Mutating a nanobody against a VRR-NUC domain-containing protein

Target, a VRR-NUC domain-containing protein (possibly just one domain of it): MKDKTDVKEKVNLKEKAVENKIKKWLKDKGYWFFKVHGSIFQPAGIPDILACVNGKFVAIEVKRTKGGVVSPLQKAQIQKIKENGGIAGVASTMDEFLEILKEGKLL

Starting nanobody, numbered sequentially and not by an antibody scheme: QVQLQESGGGLVQPGGSLRLSCAASGSISSITFRGWYRQAPGKQREPVAISLIAGLELYAEPVKGRFTISRDNAQNKVYLQMNSLKPEDTAVYYCWLVDFATSRESWGQGTQVTVSS

Predicted starting complex, target first:
């Protein structure tokens, strides 16, 4: 029987697994990346992972499910990054991450 | 490559202010992250303030509201205005740059900031 605590723990593990796959892909390719850590920084809706891919700033917000909640502040930051020539988006799977890169002409 | 040179460190009393400056030279692309890290004795080097792109700045929680990062792109400089300094701000402060064309990180030599009465 799962309770509220078990469900939250499984959701956190799933999101962490996707994040780890993205970081591994970036590391294996030799791209610079930085994991935004809220306890060290006070992020103003800045996406979870920041990277430099083929001369482009890439910013990825990781969610555990498609259609996961993206705050208005996160949406505004993603739009601002795109307006400044960066590539940004929300990914809940490795495939969604790769599609963001493809749409940005980085694959 | 890129060379970074810091200035503006020193000894200051608690509550005081310092302005660190970092000049960048060499072959630098038009898109960079700039920032400041610090390392206190016996501690790991930690990020303090990062300038990502125009209008996007990150600050470590202990310095938010007291420190301000700024850029002068025409002179290839980045600054750290440090106000209301506390003894726990004592550290070597390092200028930091990531050049997106080369994907390379560059570091300055460090400048000592000591906050003591």
């Amino acid at each position: 029987m799962k309770d509220k605590t078990d469900v939250k723990e499984k959701v956190n593990l799933k999101e962490k697994a996707v994040e780890n796959k993205i970081k591994k892909w970036l590391k294996d390719k030799g791209y610079w990346f930085f994991k935004v850590h809220g306890s060290i920084f006070q992020p103003a809706g800045i996406p979870d992972i920041l990277a430099c891919v083929n001369g482009k700033f890439v910013a990825i917000e990781v969610k555990r499910t498609k259609g996961g909640v993206v705050s208005p502040l996160q949406k505004a930051q993603i739009q601002k990054i795109k307006e400044n020539g960066g590539i940004a988006g929300v990914a809940s799977t490795m495939d969604e991450f790769l599609e963001i890169l493809k749409e940005g002409k980085l694959l | 490559q890129v060379q970074l040179q810091e200035s503006g460190g020193g000894l200051v009393q608690p509550g005081g202010s310092l302005r660190l400056s970092c000049a960048a030279s060499g072959s630098i692309s038009s898109i960079t992250f700039r920032g400041w890290y610090r390392q206190a004795p016996g501690k790991q080097r930690e990020p303090v303030a990062i300038s990502l792109i125009a209008g996007l700045e990150l600050y470590a929680e202990p310095v938010k509201g007291r420190f301000t990062i700024s850029r002068d792109n025409a002179q290839n400089k980045v600054y750290l205005q440090m106000n209301s300094l506390k003894p726990e701000d004592t550290a070597v402060y390092y200028c930091w740059l990531v050049d997106f064309a080369t994907s390379r990180e560059s570091w300055g030599q460090g400048t000592q900031v000591t906050v003591s009465s």

All structures and outcomes here were computed, with nothing measured at the bench.

The A54->L + L58->P + F100->Y + E105->N mutant was built from the starting nanobody, the initial template, and was predicted to be a far weaker binder. In the template, L58 in CDR2 lay against target F41, P43 and I46. In CDR3, F100 covered target C52, G55, K56 and F57, while E105 hydrogen bonded to target W32. The mutant could not be placed reliably, so no single mutation could be blamed, although proline may have distorted the CDR2 strand.

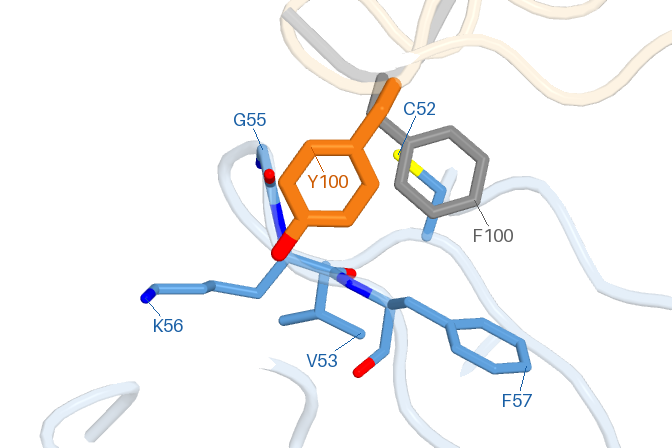
F100->Y overlaid on the template's pose near target C52, G55, K56 and F57, with the old side chain gray, the new one orange and target residues blue. The close-ups each come from a single predicted structure, whose polar contacts are dashed; the text goes by what most predictions agree on, which may be fewer bonds.

F33->P + E105->D, modelled in complex with the target, was seemingly a stronger binder and became the template. P33 in CDR1 kept the phenylalanine's contacts with target W32 and F57, and D105 still leaned on target W32 without the hydrogen bond. Binder I31 gained target N84 and G85, while framework P47 moved from target F41 to F34. A compact proline may have let CDR1 settle closer, but neither mutation was tested alone.

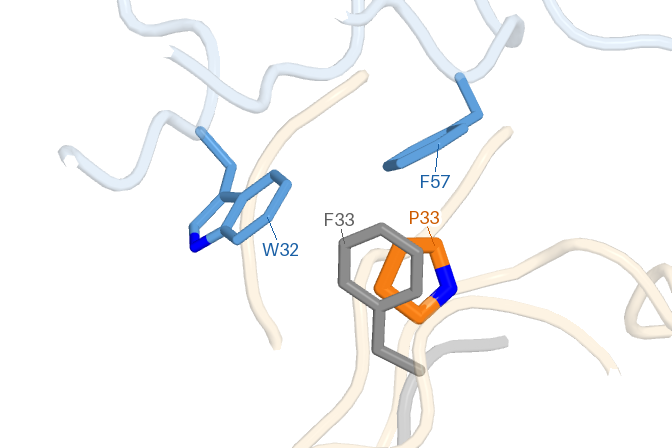
F33->P beside target W32 and F57.

A computed pass on I53->L + L56->Q + Y59->L + R104->K suggested that it hurt binding badly. Binder I53 had rested on target N84, L56 had grazed the helix carrying target K80 and I81, and Y59 had shared a backbone hydrogen bond with target F41. Binder R104 had bonded to the backbone of target G30. No trustworthy complex emerged to show which change mattered.

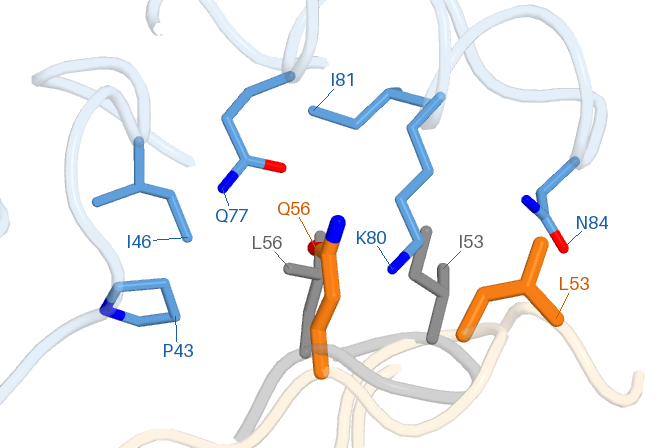
L56->Q and I53->L overlaid on the template's pose near target P43, K80, I81 and N84.

When Y59->N was applied, predicted binding stayed about the same, and the template was kept. This CDR2 position lost its backbone hydrogen bond with target F41, but binder E61 gained one with target I40, and binder D105 bonded to target W32. These exchanges may have cancelled out, and the tyrosine ring looked dispensable.

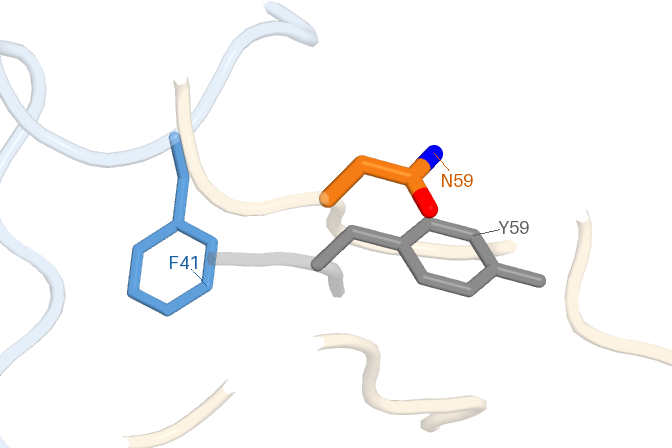
Y59->N beside target F41.

Versus the template, I31->D + L58->V was predicted to bind far worse, with no dependable placement. Binder I31 had contacted target N84 and G85, and L58 had contacted target I40 and Q42. Valine may have been too short to reach that loop, or aspartate costly to bury.

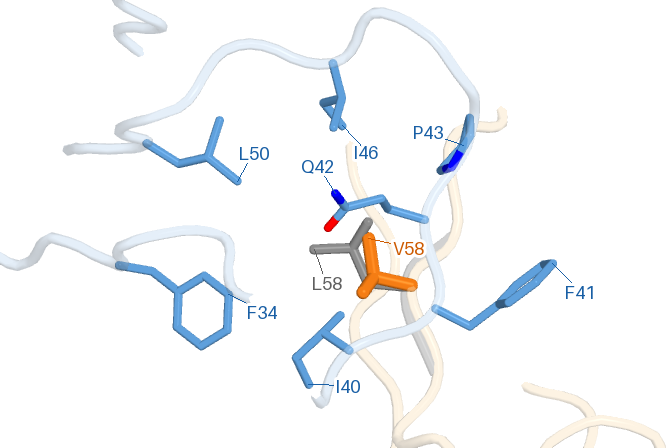
L58->V overlaid on the template's pose near target I40, F41, Q42 and I46.

For I50->F + Y59->H, the prediction was strongly unfavorable, and no convincing complex formed. I50 in CDR2 had sat against target F34, while Y59 held target F41 through its backbone. Since position 59 had tolerated asparagine, crowding by the new phenylalanine seemed the likelier cause.

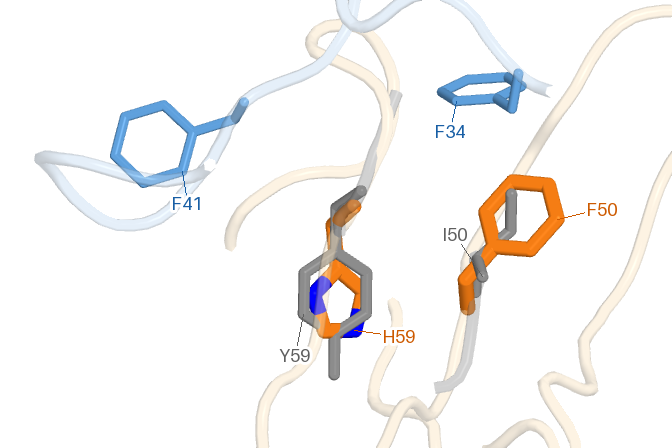
I50->F and Y59->H overlaid on the template's pose near target F34 and F41.

The L58->D + R104->P mutant came from the same template and was computed to be much the weaker binder. Its position was uncertain, but both mutations were plausible liabilities. Aspartate put a charge where leucine had met target I40 and Q42, and proline constrained CDR3 where arginine had bonded to target G30.

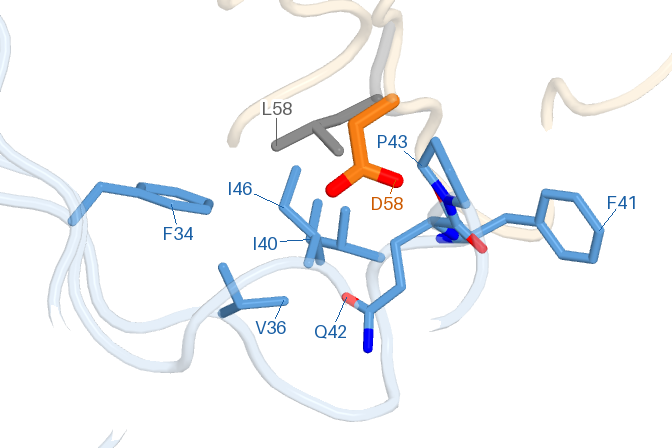
L58->D overlaid on the template's pose near target F34, I40, F41 and I46.

Modelled with the target, A54->P + E57->D appeared to bind more strongly, and both mutations were carried forward. These CDR2 positions stayed peripheral: 54 brushed target K80 and now N84 too, and 57 brushed target P43 before and after. Binder P47 lost target F34. The contacts did not explain the gain, though proline might have stiffened the loop.

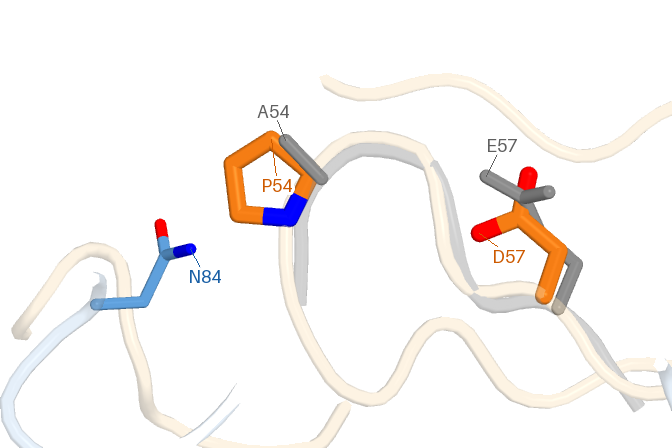
A54->P and E57->D with target N84.

P33->L + L52->H seemed to hurt predicted binding severely, leaving no credible pose. Both original residues had touched target F57, and L52 in CDR2 also touched target L50. A polar histidine probably suited this greasy patch poorly, although losing the proline could have contributed.

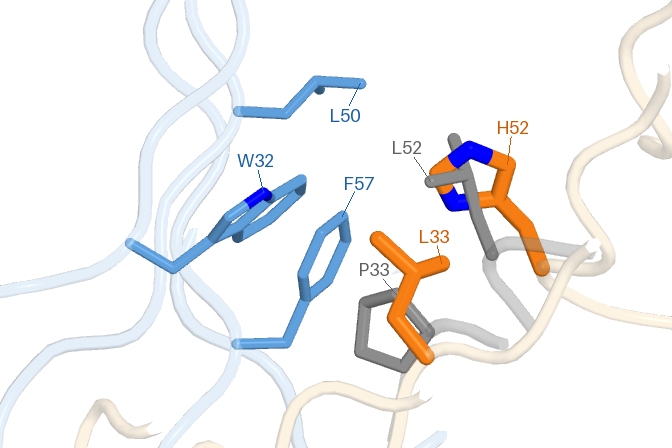
L52->H and P33->L overlaid on the template's pose near target W32, L50 and F57.

With F100->A applied, binding was expected to strengthen, and this mutant became the template. By then binder F100 packed only against target G55, which alanine also managed. Binder I31 lost target N84 and binder I50 lost target F34, so added contact did not account for the result. Perhaps the large ring had become an obstacle to seating CDR3.

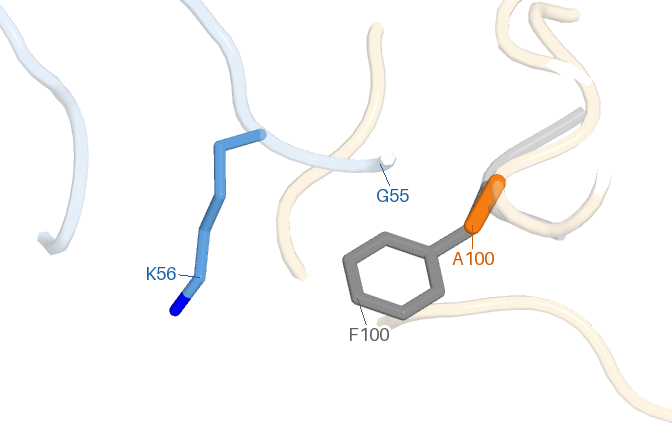
F100->A beside target G55 and K56.

Against that template, D57->E + A101->G was predicted to bind about equally well and was not kept. Either acid at binder position 57 only skimmed target P43, and neither residue at 101 in CDR3 made a lasting contact, consistent with the lack of effect.

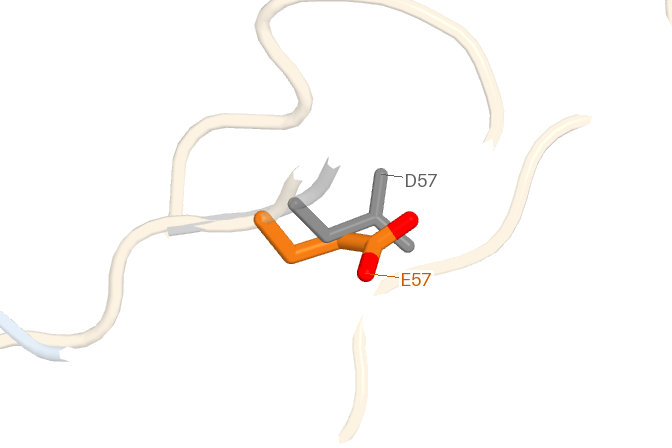
D57->E, with no target residue close enough to draw.

S103->V + R104->I was computed to be highly unfavorable and gave no reliable complex. S103 in CDR3 had nestled against target Y31 and C52, paired its backbone with target W32, and hydrogen bonded to the backbones of target N54 and G55. Valine has no hydroxyl and is bulkier, so it probably disrupted this arrangement. Replacing R104, which had bonded to target G30, may also have mattered.

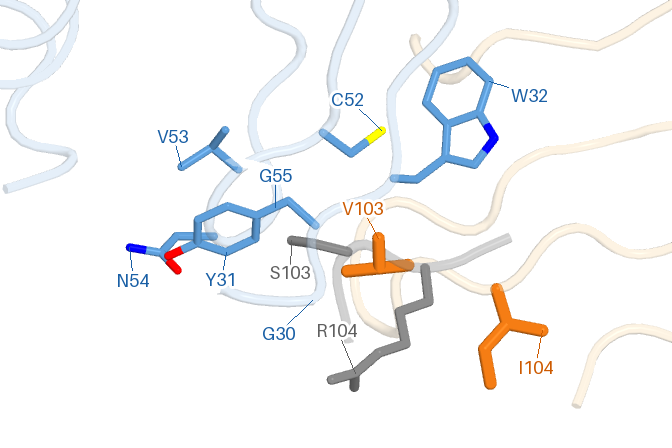
S103->V and R104->I overlaid on the template's pose near target G30, Y31, W32, N54 and G55.

The I31->E + Y59->R + A101->G + D105->I mutant was predicted to be the stronger binder and replaced the template. Where I31 had only loosely approached the target, E31 formed a salt bridge with target K56. R59 made a backbone hydrogen bond with target Q42, I105 offered target W32 a nonpolar neighbor in place of an acid, and G101 stayed out of contact. Binder T32 and S103 also gained target G55 and V53, respectively. The salt bridge was an attractive explanation, but its contribution was not isolated.

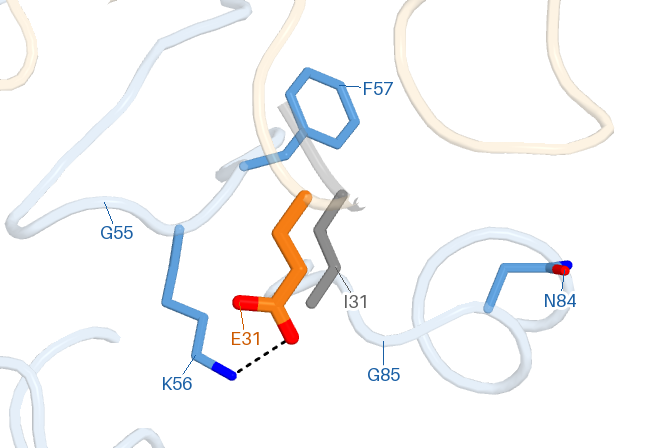
I31->E among target G55, K56, F57, N84 and G85.

L52->W, once modelled in the complex, looked like a far weaker binder. Tryptophan kept the leucine's contacts with target L50 and F57 and added target I46 and I81, but the pose shifted. Binder T32 lost target G55, binder L56 lost target I81, and binder R104 lost its bond to the backbone of target K29. The ring was apparently too large, gaining local contact at the expense of the wider fit.

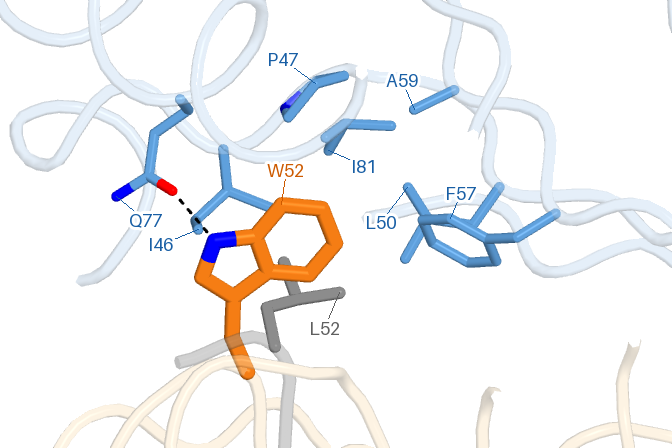
L52->W near target I46, L50, F57 and I81, with the template overlaid on the new pose.

A pass on D57->E + R59->Y suggested little change in predicted binding, so the template stood. Binder position 57 remained marginal, and Y59 made its backbone bond with target F41 instead of Q42. Other contacts were traded, with binder P33 moving from target F57 to C52 and binder G55 losing its bond to target K80. Position 59 again seemed to work mainly through its backbone.

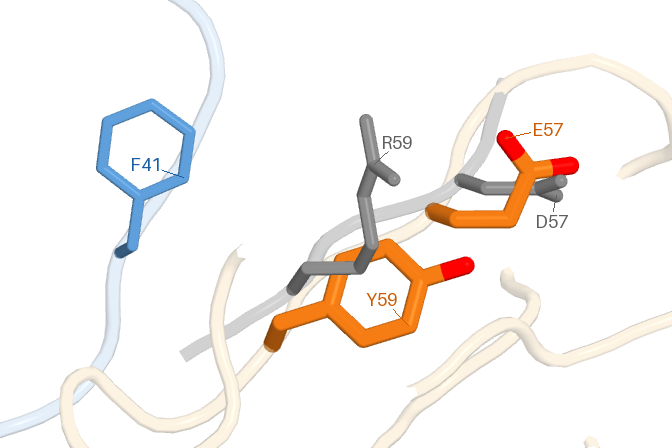
R59->Y and D57->E with target F41.

When L52->N + G55->A was applied, binding was expected to weaken sharply, and the nanobody found no settled position. Asparagine removed the hydrophobic side chain facing target L50 and F57. Binder G55 had bonded through its backbone to target K80, possibly in a conformation that alanine adopts less readily. Either mutation could have been responsible.

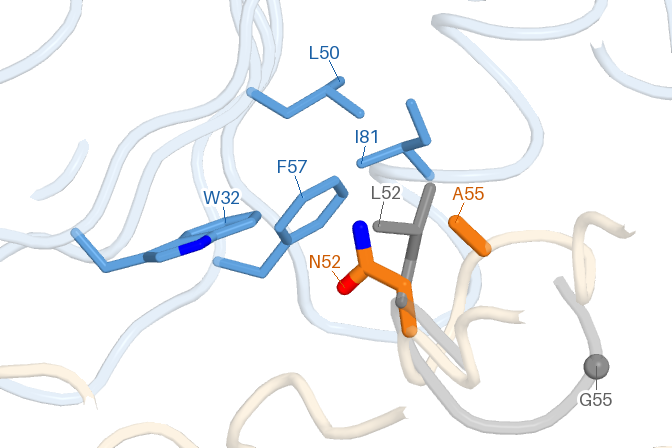
L52->N and G55->A overlaid on the template's pose near target W32, L50, F57 and I81.

Versus the template, T32->I + T102->Y was predicted to bind far worse. T32 in CDR1 had lain against target C52 and G55, whereas I32 hardly reached C52. In CDR3, the previously marginal position 102 now pressed on target C52, N54 and G55. Binder S103 lost its backbone pairing with target W32 and its packing against target C52 and V53, suggesting that the new bulk had displaced a more useful interaction.

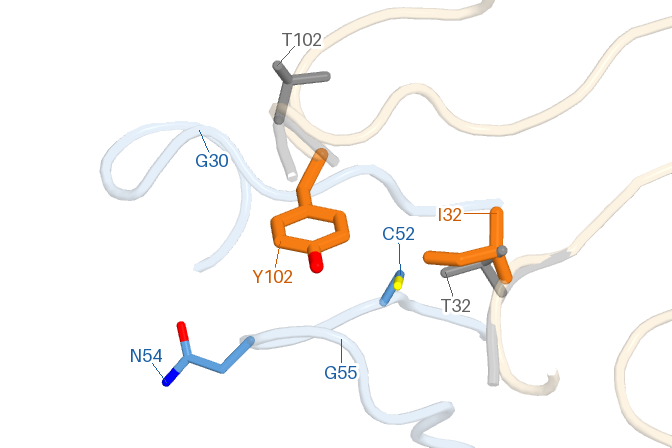
T102->Y and T32->I near target G30, C52, N54 and G55, with the template overlaid on the new pose.

The best design overall carried I31->E + F33->P + A54->P + E57->D + Y59->R + F100->A + A101->G + E105->I. It was predicted to bind far better than the starting nanobody, with moderate confidence in the modelled interface.

Its sequence: QVQLQESGGGLVQPGGSLRLSCAASGSISSETPRGWYRQAPGKQREPVAISLIPGLDLRAEPVKGRFTISRDNAQNKVYLQMNSLKPEDTAVYYCWLVDAGTSRISWGQGTQVTVSS

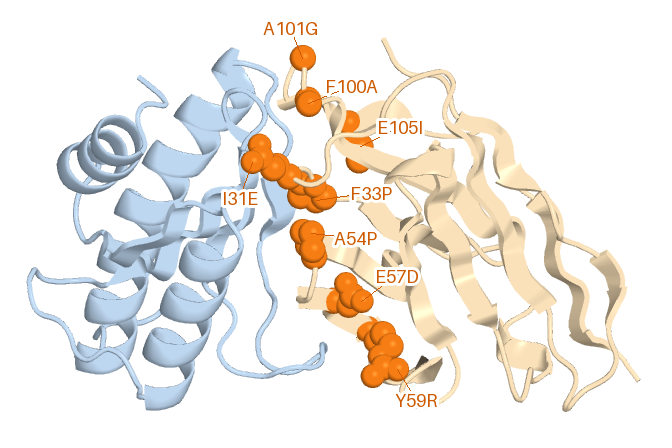
The whole final complex, with the target pale blue, the binder pale orange and side chains that differ from the start as orange spheres.

The predictions favored modestly sized nonpolar side chains over the target's hydrophobic surface. Binder P33, V98 and I105, together with W96, surrounded target W32. In CDR2, I50 met target F34, L52 met target L50 and F57, I53 and L56 met target I81, and L58 met target F41 and I46. The favored polar contacts were binder S103 against the target backbone, binder R104 beside target K29 and G30, and binder E31 opposite target K56. Alanine was preferred to phenylalanine at binder position 100, while 57, 59 and 101 tolerated some variation.

The clearest thing to avoid, by these predictions, was tryptophan at binder position 52. Polar residues there, extra bulk at 32, 50 or 102, and replacements of L58, S103 or R104 were also disfavored, though only ever tested alongside other mutations.